# Shaping a nanobody interface against a DUF3846 protein

The target was a DUF3846 domain-containing protein from Staphylococcaceae: MSKFLIYDNEKLSLRSVTMKADKEFLKYAYKKLNCDLVEFTSLTPTIDIVADEEGLLKSPIDMNYIYDNETERIIYLTGKLLIVGFENGDVTGLTDEQIEYIKSNVKIDTLPISIFKSLI

The starting nanobody (VHH) had this sequence: QVQLVESGGGLVQAGGSLRLSCAASGREISDFAIAWFRQAPGKEREFVAAVLRVGITLYADSVKGRFTISRDNAKNTVFLQMNSLKPEDTAVYYCAAIEKDYEDLEYYPEYYWGQGTQVTVSS

Predicted structure:
Amino acid sequence: MSKFLIYDNEKLSLRSVTMKADKEFLKYAYKKLNCDLVEFTSLTPTIDIVADEEGLLKSPIDMNYIYDNETERIIYLTGKLLIVGFENGDVTGLTDEQIEYIKSNVKIDTLPISIFKSLI
Amino acid sequence: QVQLVESGGGLVQAGGSLRLSCAASGREISDFAIAWFRQAPGKEREFVAAVLRVGITLYADSVKGRFTISRDNAKNTVFLQMNSLKPEDTAVYYCAAIEKDYEDLEYYPEYYWGQGTQVTVSS
Repeated sequence: MSKFLIYDNEKLSLRSVTMKADKEFLKYAYKKLNCDLVEFTSLTPTIDIVADEEGLLKSPIDMNYIYDNETERIIYLTGKLLIVGFENGDVTGLTDEQIEYIKSNVKIDTLPISIFKSLI
Repeated sequence: QVQLVESGGGLVQAGGSLRLSCAASGREISDFAIAWFRQAPGKEREFVAAVLRVGITLYADSVKGRFTISRDNAKNTVFLQMNSLKPEDTAVYYCAAIEKDYEDLEYYPEYYWGQGTQVTVSS
């Protein structure tokens, strides 16, 4: 069992979840994100954001931005988000150091999709 | 509660410039994403530009490269510098403070609107 973070865009909450980081990861990700297909987006070389790959096709009313203050990287994704470790092509659990990095440097916010129109 | 007052609108010839101001009171603008919208007669209100709480700026494709949004937290004011104005930029411009963070779980973002300022670009 591995530790990840989940962002709920409806409750505006970021919380810990425990699930398998093995070959069944996608099965758990589909359940947690309520979707049939996921995309992985690199936040850092070792931290990825997992989201519904088809989220924009489902007529969302809002969009999340994920901003890393240390690197100034910004990611735009719809729906619930999983934050995972990623190493050598494999999903890993988040280490305590990675969780501390996220808490210290990463901001997640959800805003009306109209302000993101030029990006989609 | 936040109150917004727009200013700086007016009549300008095509190719000209205007600078709009959105002055806030009651709350700090650093607590919000601040956005400009515009509405021409007979059209729906459309997004123009935004500055996120983290300082990132976003622009509608129609204004990108011509308009610049900036935030001055010390003056509690957001500016929209509008250059190379075109007749199709003619509209009432509204600023909005958009409140959404981890502590506001009640709902969808709450918009706080100003009263609007008229921009007219003559050919």

The site on the target comprised strand residues (Leu12, Asp62, Tyr65, Tyr67 and Lys107 through Pro112), helical residues (Ser114, Ile115, Ser118 and Leu119) and loop residues (Asn9, Glu10, Lys11 and Ile61). Numbering is sequential along each chain and follows no antibody scheme.

Nothing was assayed: all structures and effects on binding were a model's predictions. Each mutant was built from the running best and compared with it.

## The three binding loops

Mutant 1 carried K100H in CDR3 and ranked lower. A long cationic side chain became a shorter, mostly neutral ring, but neither this mutant nor the starting design could be placed reliably on the target, so contacts offered no explanation.

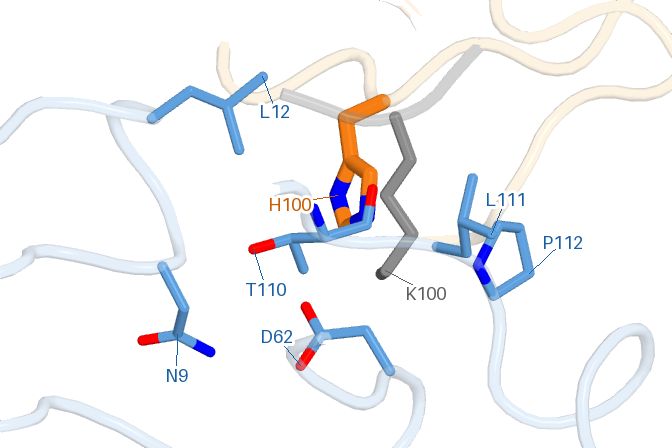
K100H, with the old side chain gray, the new one orange, and target residues including Asn9, Leu12 and Asp62 blue. Each close-up shows one of several predicted models, with close polar atoms joined by dashes; the description keeps to bonds found in a majority of the models.

Mutant 2 combined R53M in CDR2 with D104N in CDR3, and the predicted effect was negative. Each substitution removed a charge. The binding mode remained uncertain, and their effects could not be separated.

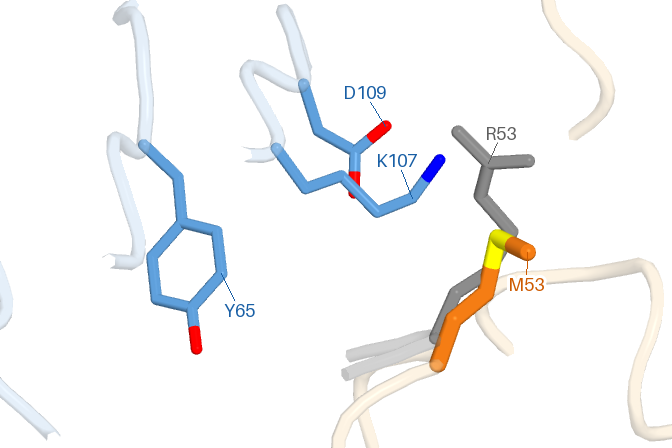
R53M near target Tyr65, Lys107 and Asp109.

A33I in CDR1, mutant 3, was predicted to improve binding greatly and became the running best. With alanine there had been no well-defined complex; now there was one, with binder Ile33 resting against target Leu111. The larger hydrophobic side chain probably reached a surface that a methyl group could not, helping to seat the neighboring loops.

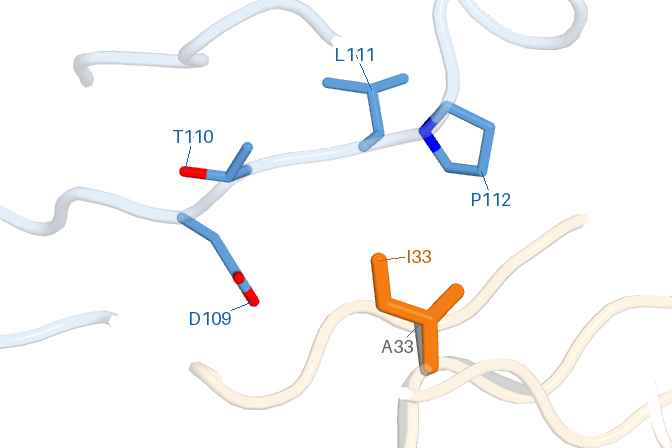
A33I beside target Asp109, Thr110, Leu111 and Pro112.

## CDR2 and the target strands

Mutant 4 paired L52V in CDR2 with Y107S in CDR3, and predicted affinity was much lower. Binder Leu52 had packed against target Tyr65 and Asp109, while binder Tyr107 only grazed target Ile61. The mutant had no dependable placement. Valine may have been too short, although the lost aromatic ring could also have mattered.

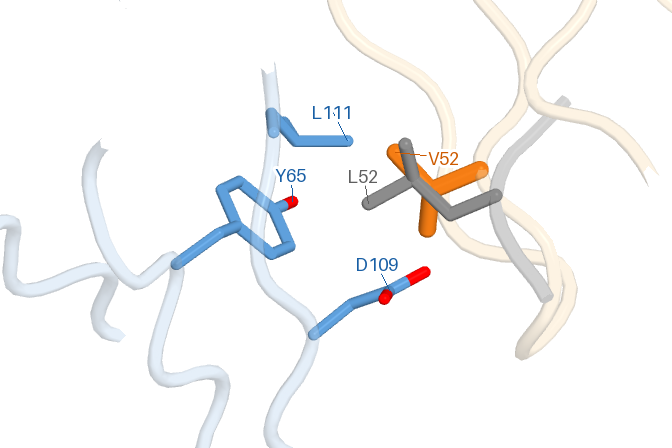
L52V with target Tyr65, Asp109 and Leu111.

Mutant 5, I56L in CDR2, ranked far lower. Both isomers lay against target Tyr65, Tyr67 and Lys107, so the contacts did not explain the drop. Isoleucine's branching close to the backbone may have suited this largely aromatic surface better.

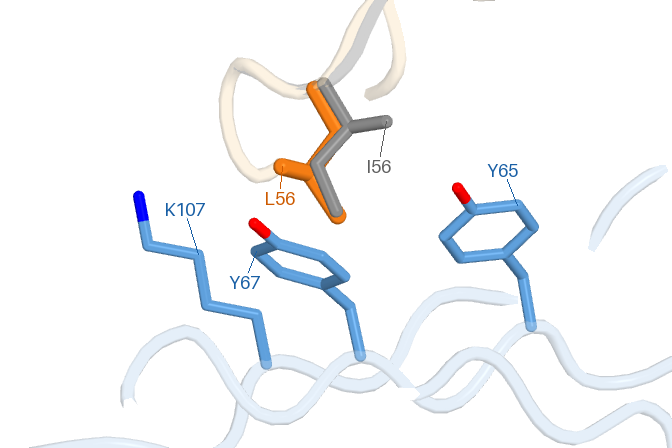
I56L with target Tyr65, Tyr67 and Lys107.

The CDR2 substitution V54F, mutant 6, was expected to reduce affinity sharply. Valine had nestled against target Lys107 and Asp109 and formed backbone hydrogen bonds to both. With phenylalanine the complex became uncertain, perhaps because the ring could not fit where the chains approached so closely.

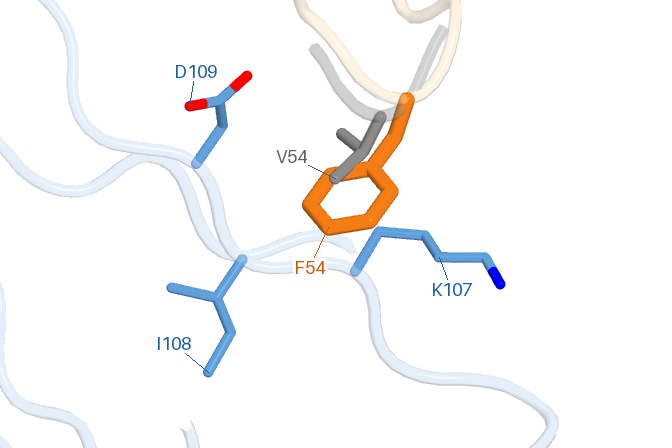
V54F alongside target Lys107, Ile108 and Asp109.

For mutant 7, R53H in CDR2, predicted affinity was lower. Arginine had formed a salt bridge with target Asp109, touched Leu12 and hydrogen-bonded to the backbone of Thr110. Histidine still packed against Asp109 and hydrogen-bonded to it, but lacked those other interactions, suggesting that both charge and reach mattered.

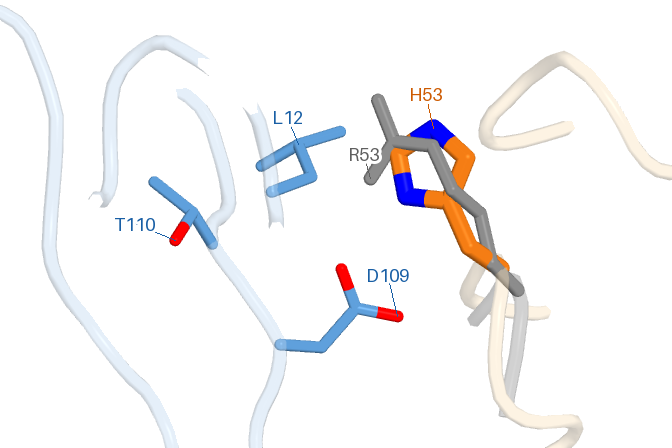
R53H with target Leu12, Asp109 and Thr110.

## CDR3 and the surface from Asn9 to Pro112

Mutant 8 introduced I98V in CDR3 and was predicted to impair binding. Valine, like isoleucine, contacted target Pro112. Elsewhere, binder Phe37 left target Ile115, and binder Val54 lost its backbone hydrogen bond to target Lys107. Trimming one carbon may have shifted how the nanobody sat.

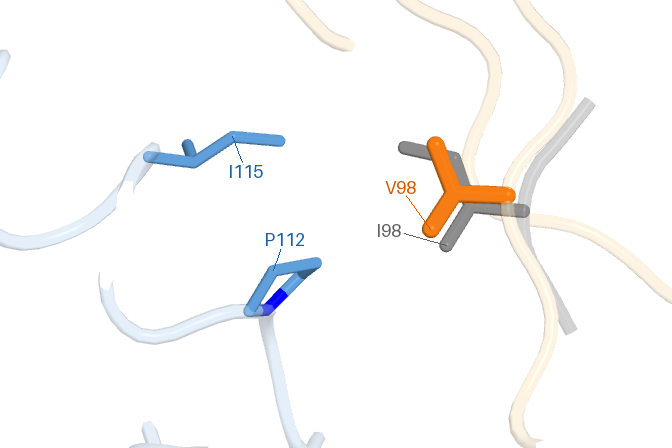
I98V near target Pro112 and Ile115.

Mutant 9, with I33M in CDR1 and K100R in CDR3, ranked much lower. Met33 kept the contact with target Leu111 and added Pro112. Arg100 retained lysine's salt bridge to target Asp62 and packed against that residue and Leu12, but lost the hydrogen bond to the target's Asn9 backbone.

CDR2 changed too: Arg53 lost its packing against target Asp109 and its bond to Thr110, and binder Val54 lost its backbone bond to Asp109. One or both longer side chains may have gained local contacts at that loop's expense.

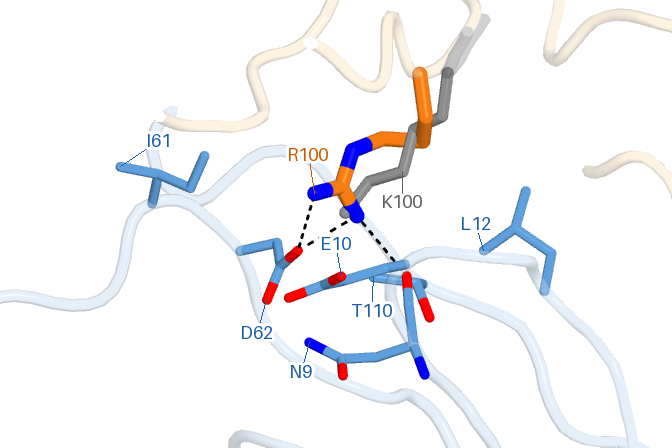
K100R among target residues including Asn9, Leu12 and Asp62.

The CDR3 substitutions I98T and Y111W made up mutant 10, whose predicted effect was strongly negative. Binder Ile98 had rested on target Pro112, and binder Tyr111 had brushed Pro112, Ser114 and Ile115. No reliable complex remained. Added polarity at position 98, added bulk at 111, or both could have been responsible.

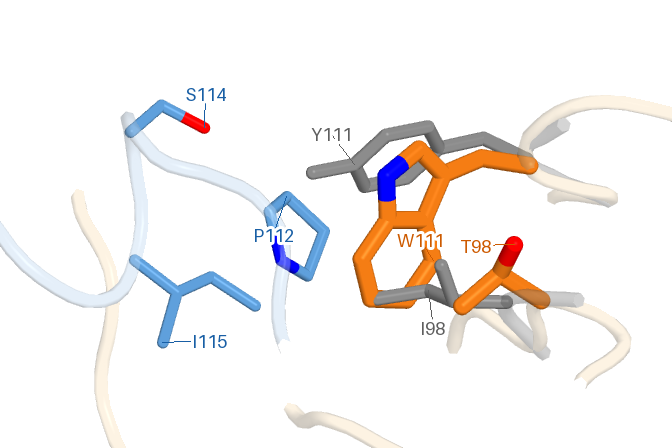
Y111W and I98T, superposed on the earlier complex, with target Pro112, Ser114 and Ile115.

Mutant 11 joined L52H in CDR2 to Y102V in CDR3 and was expected to reduce affinity greatly. Binder Leu52 had contacted target Tyr65 and Asp109, and binder Tyr102 had covered target Lys11 and Leu12. The mutant's placement was uncertain; either the more polar histidine or the smaller valine might have disrupted packing.

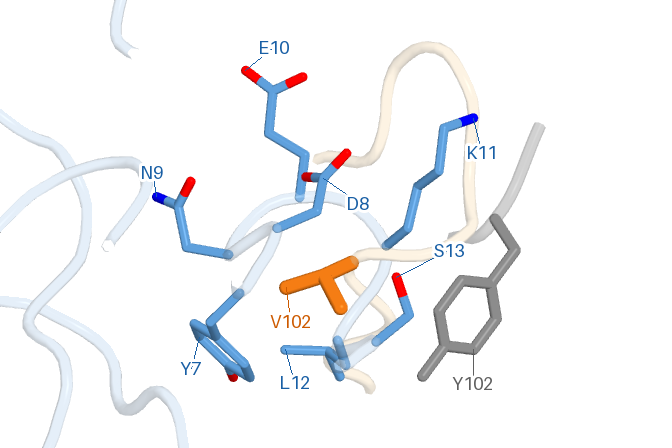
Y102V, superposed on the earlier complex, with target residues Tyr7 through Ser13.

Y111R in CDR3, mutant 12, gave a far lower predicted affinity. Although the tyrosine had only skimmed target Pro112, Ser114 and Ile115, the complex was poorly defined with arginine in its place. A charged group may have been unwelcome beside this uncharged patch.

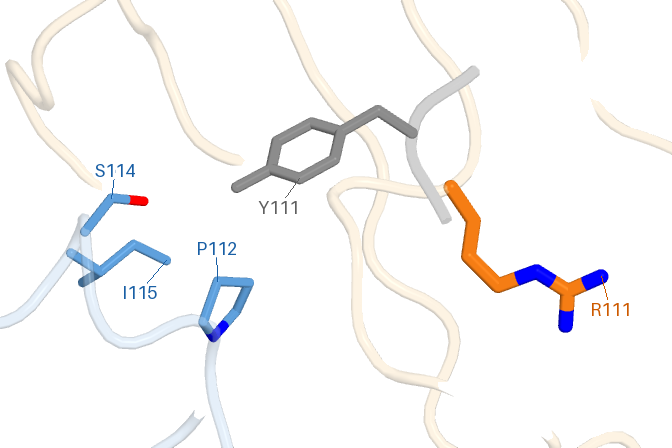
Y111R near target Pro112, Ser114 and Ile115.

## Positions in and around the contact loops

Mutant 13 carried I29V in CDR1 and T57P in CDR2; it ranked higher and became the running best, retaining A33I. Neither position touched the target consistently before or after, and binder Lys100 lost its hydrogen bond to the target's Asn9 backbone, so contacts did not account for the gain. Proline might have stiffened CDR2, or valine adjusted CDR1, but neither was tested alone.

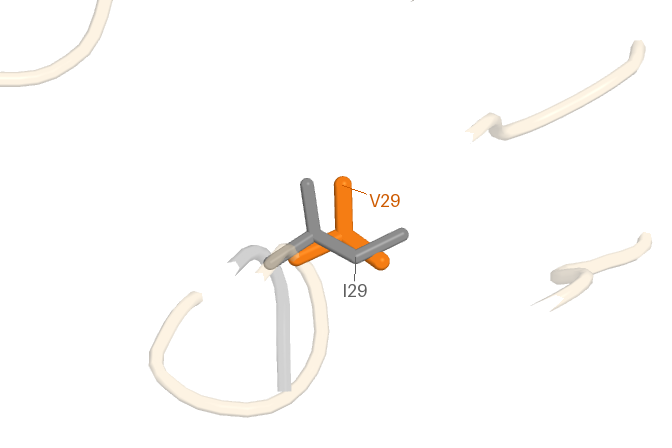
I29V, with no target residue near enough to be drawn.

Mutant 14, combining L52W in CDR2 and Y107H in CDR3, was predicted to impair binding severely. In the running best, Leu52 met target Tyr65 and Asp109, and binder Tyr107 now lay against target Glu10. The mutant could not be placed with confidence. Smaller, more polar and larger replacements for Leu52 had all fared badly, suggesting a close fit, though each had come with a second substitution.

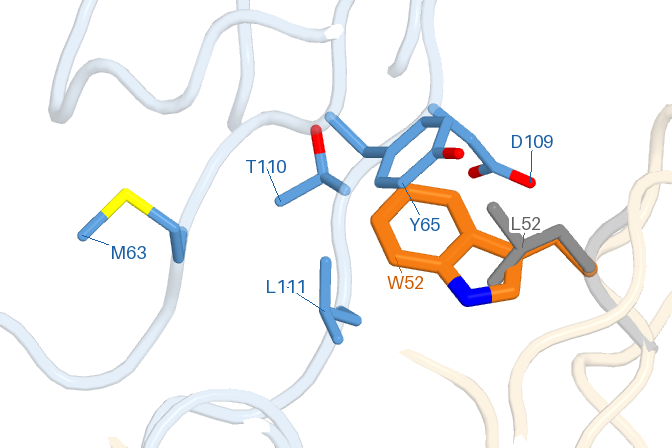
L52W, superposed on the earlier complex, with target residues including Tyr65, Asp109 and Leu111.

## CDR3 beside Ile61 and Pro112

Mutant 15 carried Y111W as its only new substitution and ranked far lower. Tryptophan packed against target Ile115, replacing tyrosine's light contact with Pro112, Ser114 and Ile115. Meanwhile, binder Val54 lost its backbone bond to target Asp109, and binder Lys100 left target Glu10. The larger ring may have displaced the nanobody, and could have contributed to the result for mutant 10.

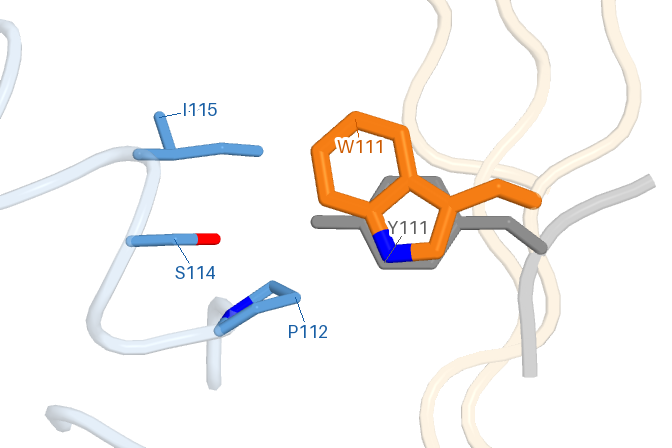
Y111W with target Pro112, Ser114 and Ile115.

With Y108L and Y111R together, in mutant 16, the predicted effect was strongly negative. Binder Tyr108 had grazed target Ile61, and binder Tyr111 the patch around Pro112; the mutant had no trustworthy placement. Because Y111R alone had behaved similarly, little could be concluded about Y108L.

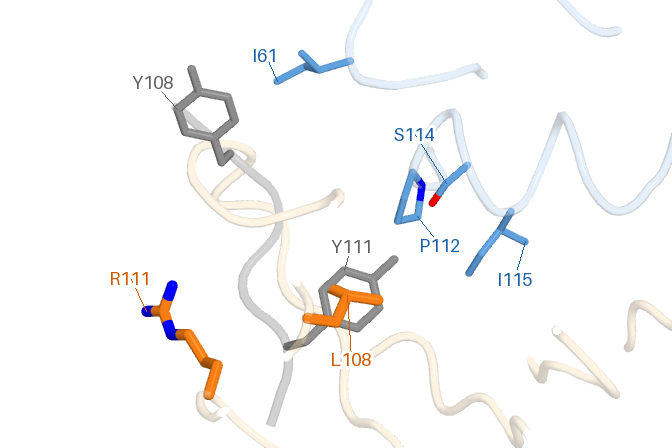
Y111R and Y108L, superposed on the earlier complex, with target Ile61, Pro112, Ser114 and Ile115.

Mutant 17, P109H in CDR3, was expected to enhance affinity and became the running best. Histidine kept proline's contact with target Pro112 and also reached Ile61, while binder Lys100 regained its hydrogen bond to the target's Asn9 backbone. The imidazole ring plausibly filled space between the nonpolar residues, and removing proline may have let the loop settle.

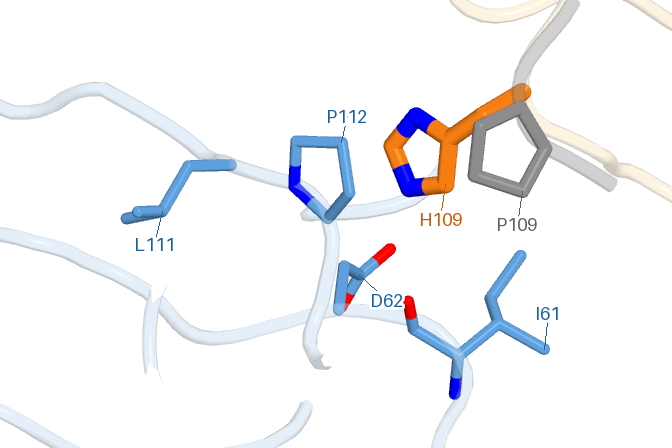
P109H with target Ile61, Asp62, Leu111 and Pro112.

## The whole interface

The overall best design was mutant 17, carrying I29V, A33I, T57P and P109H. It ranked far higher than the start, and its interface was predicted with confidence.

Its sequence was: QVQLVESGGGLVQAGGSLRLSCAASGREVSDFIIAWFRQAPGKEREFVAAVLRVGIPLYADSVKGRFTISRDNAKNTVFLQMNSLKPEDTAVYYCAAIEKDYEDLEYYHEYYWGQGTQVTVSS

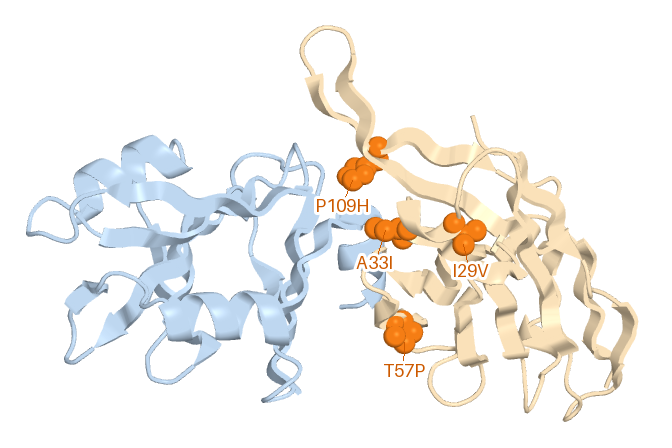
The final complex, with the target pale blue, the binder pale orange and side chains that differ from the start as orange spheres.

The predictions favored closely fitted hydrophobic side chains on the binder: Ile33 against target Leu111, Leu52 and Ile56 around target Tyr65, and Ile98 against target Pro112. Histidine was preferred to proline at binder position 109, beside target Ile61 and Pro112. Binder Phe37, Phe47 and Leu58, which were never varied, covered the target's helical patch around Ile115 and Leu119.

They also favored long cationic residues facing the target's aspartates, with Arg53 paired to Asp109 and Lys100 to Asp62, and a compact Val54 where CDR2 hydrogen-bonded to the target strand. They argued against phenylalanine at binder position 54, histidine at 53, a smaller residue at 98, tryptophan or arginine in place of Tyr111, and even leucine at 56. Extra local packing was disfavored when it came with the loss of CDR2's hydrogen bonds to the target.